# Nanobody variants against glutaredoxin 2

The target was Glutaredoxin 2 (Modular protein) from Actinomycetes.

Target sequence: MTVVTLLTQTSCSFCEQAKETLAQLSQEQEFETEEISLETEEGRALGERHGVLFAPGILVDGDFFSFGRLSERKLRRELQRRDDAPHDHRGTSWGWRRSSS

Starting nanobody, numbered sequentially: EVQLVESGGGLVQPGGSLRLSCAASGFTVSSYEMSWVRQAPGKGLEWIGRIDPKGNTDYNPSLESLVTISRDNSKNTLYLQMNSLRAEDTATYYCARIGDPDDDDEDGHGVAVWGQGTTVTVSS

The two are predicted to dock like this:
């Protein structure tokens, strides 16, 4: 399962736009979202590690994607690329589930 | 040809105020998202705030009560007003033109043009 991480801060209009974009894209493709505040120690460290200059920061499966205003078109393209590619991780390899449940 | 030149830095006493200027040439400042960024000695970059073409501003929450970004389109100039300065505000201050993330020529790193910087020292 692809995980999109949103690094946010308070009083951030681009962060709100990014949340709307993620909500819209979630209707088209399956991915998990997680939000981490840049105002926490964890969020600050992630932002520094990935060169996030200002909110929002976007990571896809832990890889830096963008900071600042989020491009819906580019994120949709990236999510589709990852959905089409073989996965290295268990549980989502080739998009098939082996569980009888 | 595209250039950003900051000015207005210098020595200021704690508690003081200072307005920095960023003169743009080679492009119209009101057509792009612009930001102010600073770097204290030995530290990484710290984003201060932005202004978009419509005039909307967003700020780093830790600085929001201390700073104001504005522009004068007739002078093609961006401003940073800083108040209640402290020693921790000592830094080199840069203005930056932010790239359009929807432009295919942009890779999502965000800063298309950096200024040269102006140094502010807050010391008694």
């Amino acid at each position: 399962m692809t995980v999109v991480t949103l690094l946010t801060q308070t009083s951030c209009s681009f962060c709100e736009q990014a949340k709307e974009t993620l909500a819209q894209l979630s209707q088209e493709q399956e991915f998990e979202t997680e939000e981490i505040s840049l105002e926490t120690e964890e969020g600050r460290a992630l932002g520094e590690r990935h060169g996030v200059l200002f909110a929002p920061g976007i990571l896809v499966d832990g890889d830096f994607f963008s900071f600042g205003r989020l491009s819906e078109r580019k994120l949709r393209r990236e999510l589709q690329r990852r959905d089409d590619a073989p996965h290295d991780h268990r549980g989502t390899s080739w998009g098939w589930r082996r569980s009888s449940s | 040809e595209v250039q950003l030149v900051e000015s207005g830095g210098g020595l200021v006493q704690p508690g003081g105020s200072l307005r920095l200027s960023c003169a743009a040439s080679g492009f119209t400042v009101s057509s792009y998202e612009m930001s102010w960024v600073r770097q204290a000695p030995g530290k990484g970059l710290e984003w201060i705030g932005r202004i978009d073409p419509k005039g909307n501003t967003d700020y780093n929450p830790s600085l929001e009560s201390l700073v104001t970004i504005s522009r004068d389109n007739s002078k093609n100039t961006l401003y940073l007003q800083m108040n209640s300065l402290r020693a921790e505000d000592t830094a080199t201050y840069y203005c930056a033109r932010i790239g359009d993330p929807d432009d295919d020529d942009e890779d999502g790193h965000g800063v298309a043009v950096w200024g040269q910087g102006t140094t502010v020292t807050v010391s008694s």

All structures and binding outcomes here were computed, not measured.

## Variant 1

I98Y+D102E+D103E altered CDR3, where I98 lay against target F54, D102 bonded to target R69, S71 and R73, and D103 to target K74. The prediction flagged a possible affinity loss. No reliable pose emerged, perhaps because the larger side chains fitted poorly.

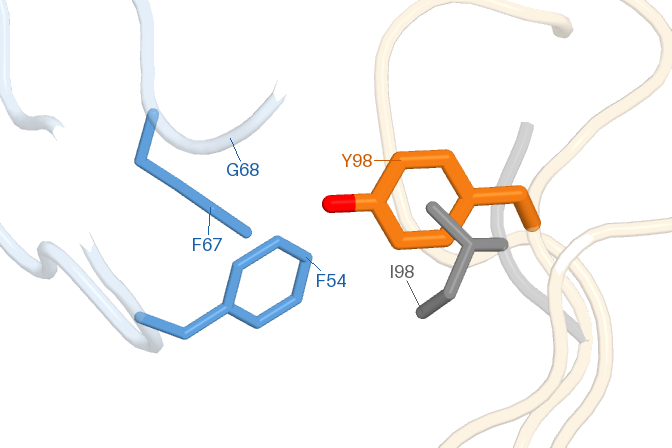
I98Y near target F54 and F67, with the old side chain gray, the new orange and the target's residues blue. Each close-up shows one of several predicted models, with close polar atoms joined by dashes; the text counts only contacts that most of the models share.

## Variant 2

In R50S+Y59A+E106Y, only R50 had held a steady contact, with target F14. Were the binder to take on these changes, binding would be expected to weaken. Its placement became uncertain; serine may be too short to cover that ring.

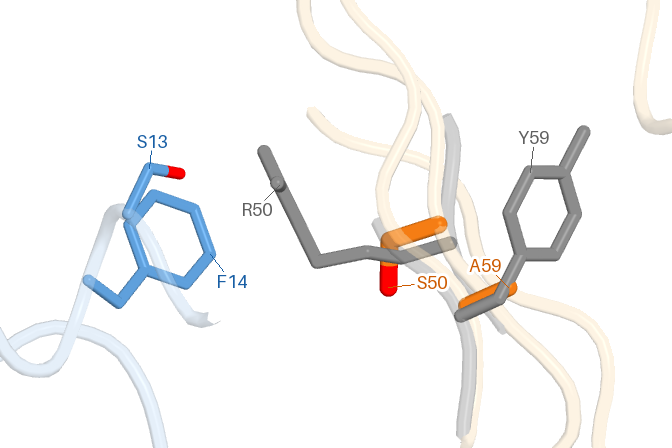
R50S+Y59A near target S13 and F14.

## Variant 3

Before E33D+D107E+H109G+V111I, binder E33 rested on target F14, H109 grazed target F64 and F67, V111 grazed target L53, and D107 had no steady partner. The variant looked like a far better binder in the prediction and became the baseline.

D33 added a salt bridge to target R69, while binder D100 lost its own. I111 packed against target L53 and F54, and binder D58, P61 and I98 gained packing on target C12, E39 and F14, respectively. Fuller hydrophobic cover and room left by G109 plausibly contributed.

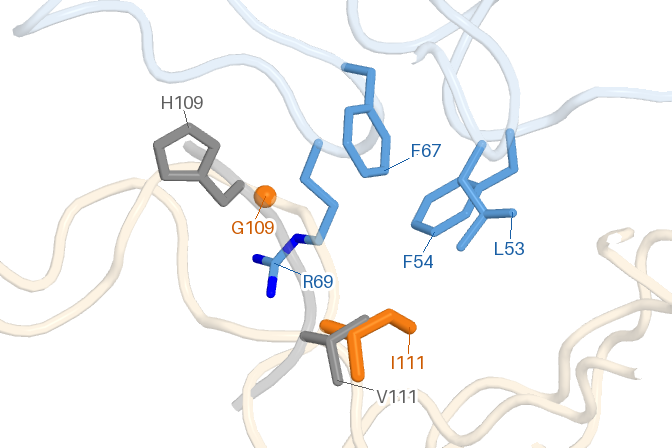
H109G+V111I near target L53, F54, F67 and R69.

## Variant 4

I98Q+G99K+E106D replaced an isoleucine touching target F14 and F54, and residues grazing target R69 and K74. It was predicted to be neutral for binding and was not kept. Q98 retained only target F54, but a new backbone hydrogen bond between binder G108 and target F67 may have compensated.

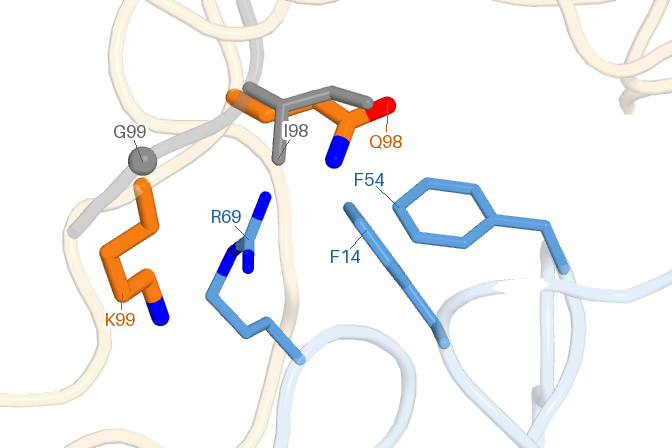
I98Q+G99K near target F14, F54 and R69.

## Variant 5

P101M+D102L+G108Y replaced a proline seated on target R69, L70 and S71, an aspartate bonded to target S71 and R73, and an unengaged glycine. Against the target, it showed a large computed affinity loss. The pose was unresolved, possibly because the loop needed proline's rigidity or aspartate's hydrogen bonding.

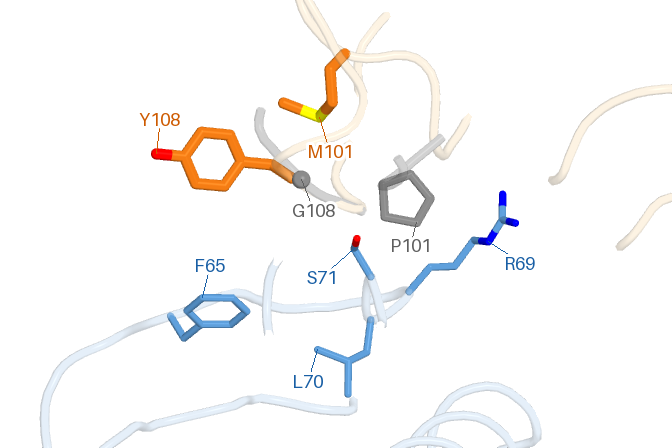
P101M+G108Y near target F65, R69, L70 and S71.

## Variant 6

Before D58P+G99T+D103E, binder D58 touched target C12 and hydrogen-bonded to target S13; the other two skimmed target R69 and K74. The prediction flagged a possible large affinity loss. P58 held no steady contact and the binder shifted, probably in part because proline cannot replace a carboxylate's hydrogen bonds.

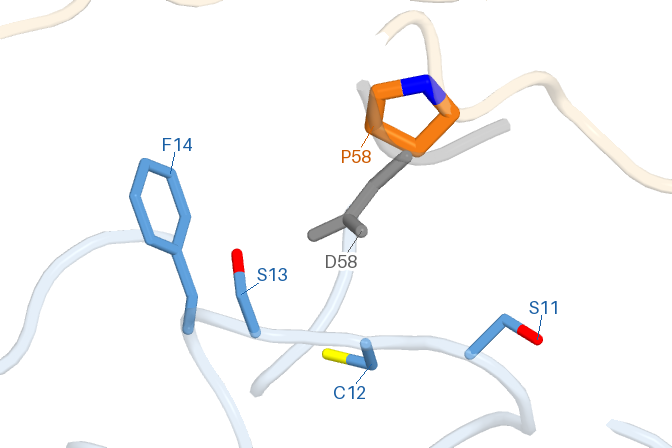
D58P near target C12 and S13.

## Variant 7

P101R+E106Y+G108W+G110L replaced the proline on target R69 to S71 and three residues with little or no contact. Adopting it would be expected to weaken binding greatly. No dependable pose remained, suggesting that the loop could not accommodate so much bulk.

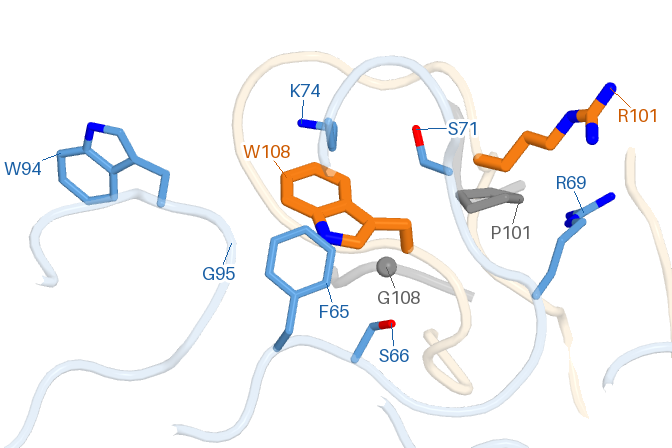
G108W+P101R near target F65, R69, S71 and K74.

## Variant 8

D58G+P101Y+G109H changed the binder's contacts with target C12, S13 and R69 to S71, plus a glycine skimming target F54 and F67 to R69. The modelled variant looked like a far worse binder than the baseline. It could not be placed reliably; lost hydrogen bonds and crowding were both plausible causes.

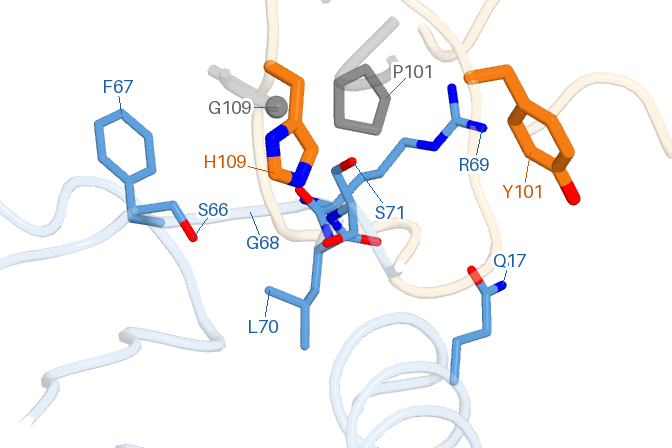
G109H+P101Y near target F67, R69 and S71.

## Variant 9

Before D33L+Y59S+P101A+G110I, binder D33 paired with target R69, Y59 bonded to target Q9, P101 sat on target R69 to S71, and G110 brushed target F54 and F67. The set was predicted to be highly detrimental to binding. No clear pose formed, perhaps reflecting lost charge pairing or an altered loop shape.

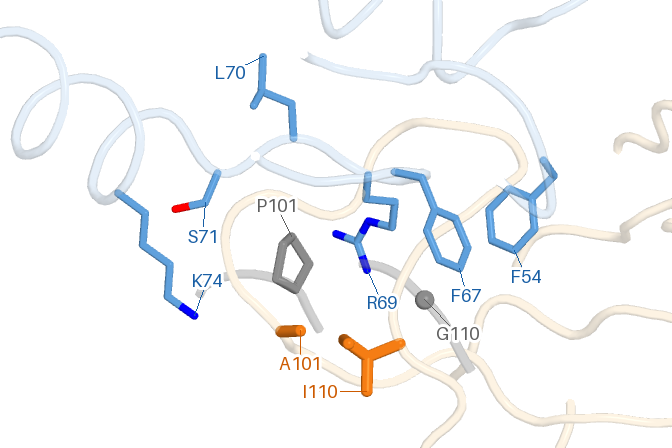
P101A+G110I near target F54, F67 and R69.

## Variant 10

D33T+G109A+G110D replaced the acid paired with target R69 and both glycines bordering target F54 and F67. Computed affinity fell sharply. The pose was uncertain, but there may have been little room for side chains, especially a charged one, beside those rings.

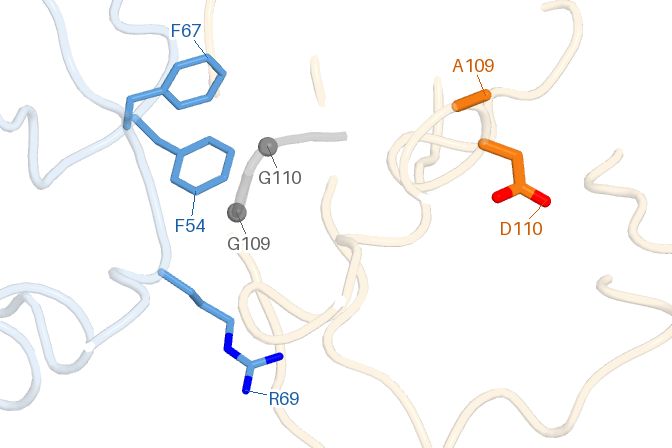
G110D+G109A near target F54, F67 and R69.

## Variant 11

P101E+G110M+I111F changed the proline on target R69 to S71, a glycine near target F67, and the isoleucine on target L53 and F54. A possible large affinity loss was flagged in the prediction. E101 and F111 preserved the packing and E101 added a salt bridge to target R69, although binder V37 left target L53. These contacts did not readily explain the drop.

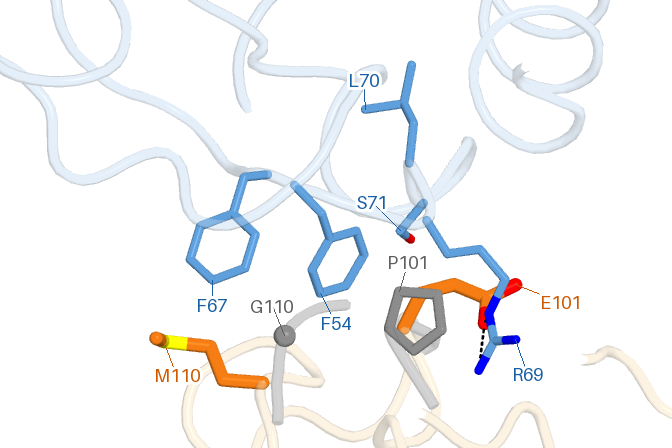
P101E+G110M near target F54, F67 and R69.

## Variant 12

In I98Q+G99Y+D103S+D105R, only I98 had made substantial contact, with target F14 and F54. Were these changes adopted, the predicted result would be weaker binding. S103 gained a backbone hydrogen bond to target K74, but Q98 lost target F14, and binder Y59 and P61 lost their hold around target Q9 and E39, which may have mattered more.

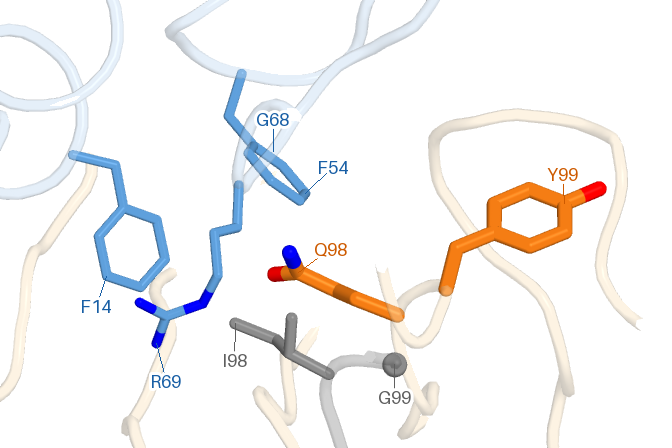
I98Q+G99Y near target F14, F54 and R69.

## Variant 13

D33L+R50K+I98L+G109S changed three residues lying against target F14 and a glycine near target F67. In the prediction it looked like a much poorer binder than the baseline. No trustworthy pose emerged; disturbed packing and removal of the acid facing target R69 were possible reasons.

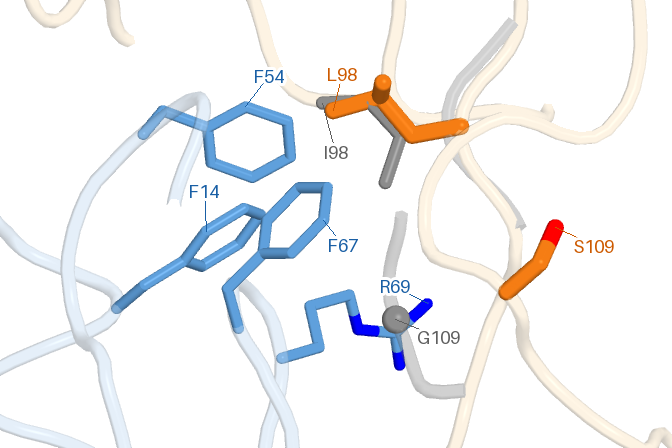
G109S+I98L near target F14, F54, F67 and R69.

## Variant 14

Before D58E+I98E+G108M, binder D58 engaged target C12 and S13, I98 covered target F14 and F54, and G108 had no steady partner. The set was predicted to benefit binding and became the baseline.

E58 kept the hydrogen bonds to target S13 and packed against it, E98 retained target F54, and M108 reached target F65 and K74. The salt bridge to target R69 passed from binder D33 back to D100. Flexible methionine suits an aromatic ring and lysine's hydrocarbon stem, so it may have helped, but no change was tested alone.

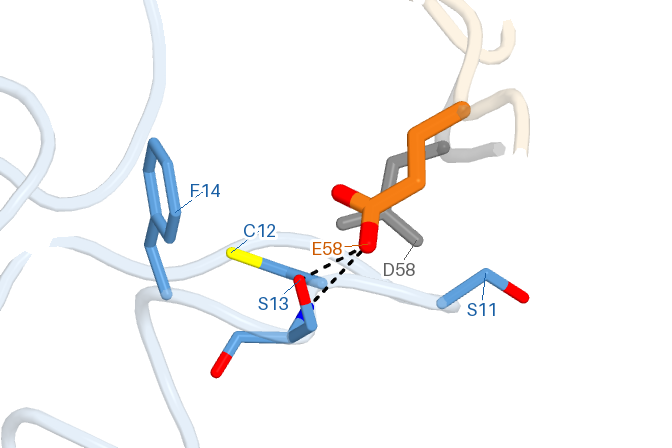
D58E near target C12 and S13.

## Variant 15

D33E+E58D+E98I+M108G changed an aspartate grazing target F14 and R69, and the residues on target S13, F54, F65 and K74. It gave a large computed loss in affinity. E33 packed against target F14, D58 lost the bond to the backbone of target S13, and G108 made only glancing contacts. The sequence differed from variant 3 only by D33E yet trailed the baseline further, suggesting that the shorter acid fitted better.

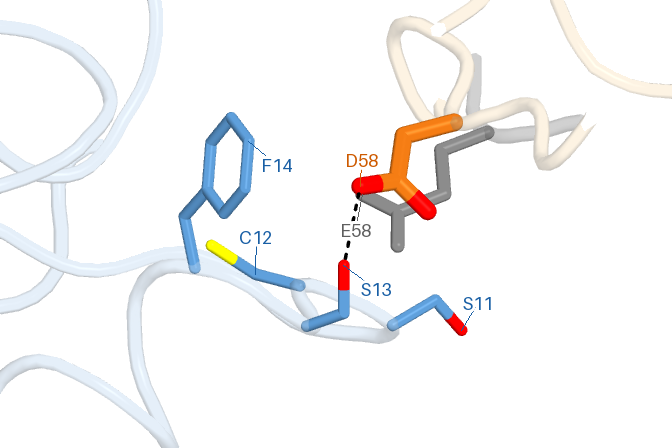
E58D near target S13 and F14.

## Variant 16

E58D+E98Q+G99K+M108G altered the contacts with target S13, F54, F65 and K74, plus a glycine skimming target R69. The prediction flagged a possible affinity loss. D58 and Q98 kept their partners, while G108 traded side-chain packing for a backbone hydrogen bond to target F67, probably an inadequate replacement.

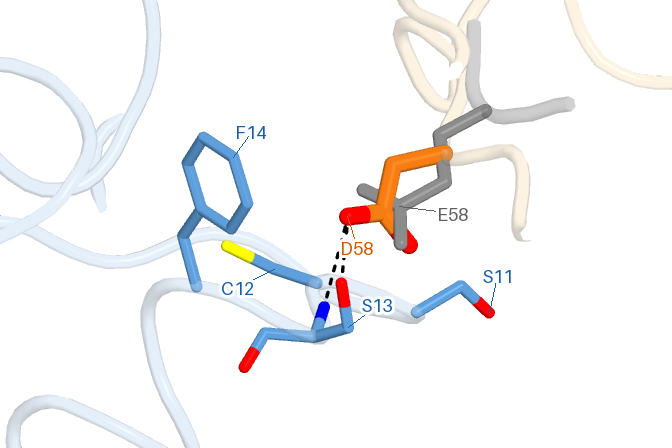
E58D near target C12 and S13.

## Variant 17

E58A+E98V+D102I removed acids contacting target S13, F54, and S71 and R73, respectively. With these changes, the binder would be expected to bind far more weakly. Its position was unresolved, plausibly because nonpolar side chains cannot hydrogen-bond to the two target serines.

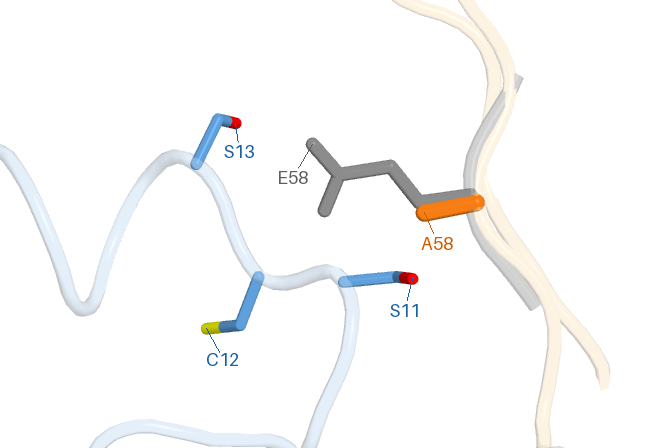
E58A near target S11, C12 and S13.

## Variant 18

E58D+E98I+D103S+M108G replaced residues touching target S13, F54, F65 and K74. The modelled variant looked like a worse binder than the baseline. D58 and S103 kept their hydrogen bonds and I98 gained target F14 and R69. Losing the methionine's packing and the salt bridge from binder D100 to target R69 may have outweighed that.

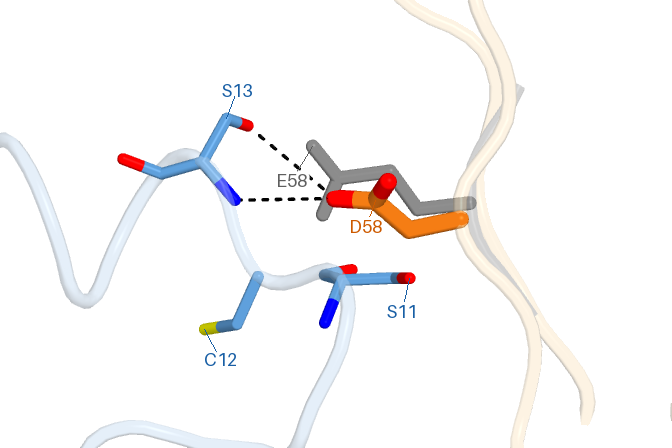
E58D near target S11, C12 and S13.

## Variant 19

Before R50I+E98F+D102Y, binder R50 lay on target F14 and F54, E98 on target F54, and D102 bonded to target S71 and R73. The set was predicted to be strongly detrimental to binding. I50 kept its packing, but F98 moved to target F67 and Y102 lost target S71. Binder D100 and P101 also lost bonds to target R69 and K74, suggesting that the new rings displaced the loop.

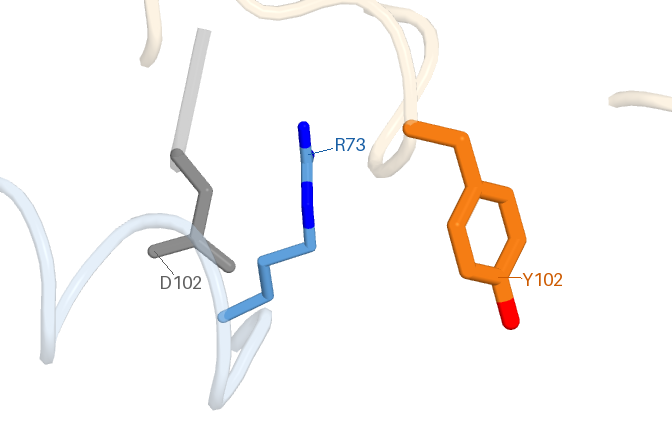
D102Y near target R73.

## The resulting design

Variant 14 was the best overall, with far better predicted binding than the start. It carried E33D+D58E+I98E+D107E+G108M+H109G+V111I.

Final sequence: EVQLVESGGGLVQPGGSLRLSCAASGFTVSSYDMSWVRQAPGKGLEWIGRIDPKGNTEYNPSLESLVTISRDNSKNTLYLQMNSLRAEDTATYYCAREGDPDDDDEEMGGIAVWGQGTTVTVSS

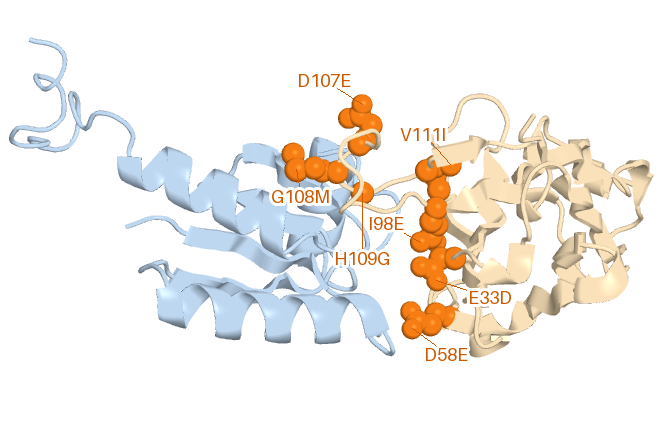
The final complex, with the target pale blue, the binder pale orange and side chains that differ from the start as orange spheres.

## What the target wants

The predictions favored covering target L53, F54 and F14 with binder V37, W47, R50, E98 and I111, with methionine at binder position 108 extending the packing to target F65 and K74. They also favored an acid at binder position 58 for target S13, the shorter acid at binder position 33, and an acidic CDR3, where D100, D102 and D104 met target R69, S71 and R73.

Because changes came in groups, individual preferences remained inferences. Still, every variant that replaced binder P101, D102, G109 or G110, or removed the acid at 33 or 58, had weaker predicted binding. The predictions favored keeping those residues and avoiding new aromatic bulk in CDR3.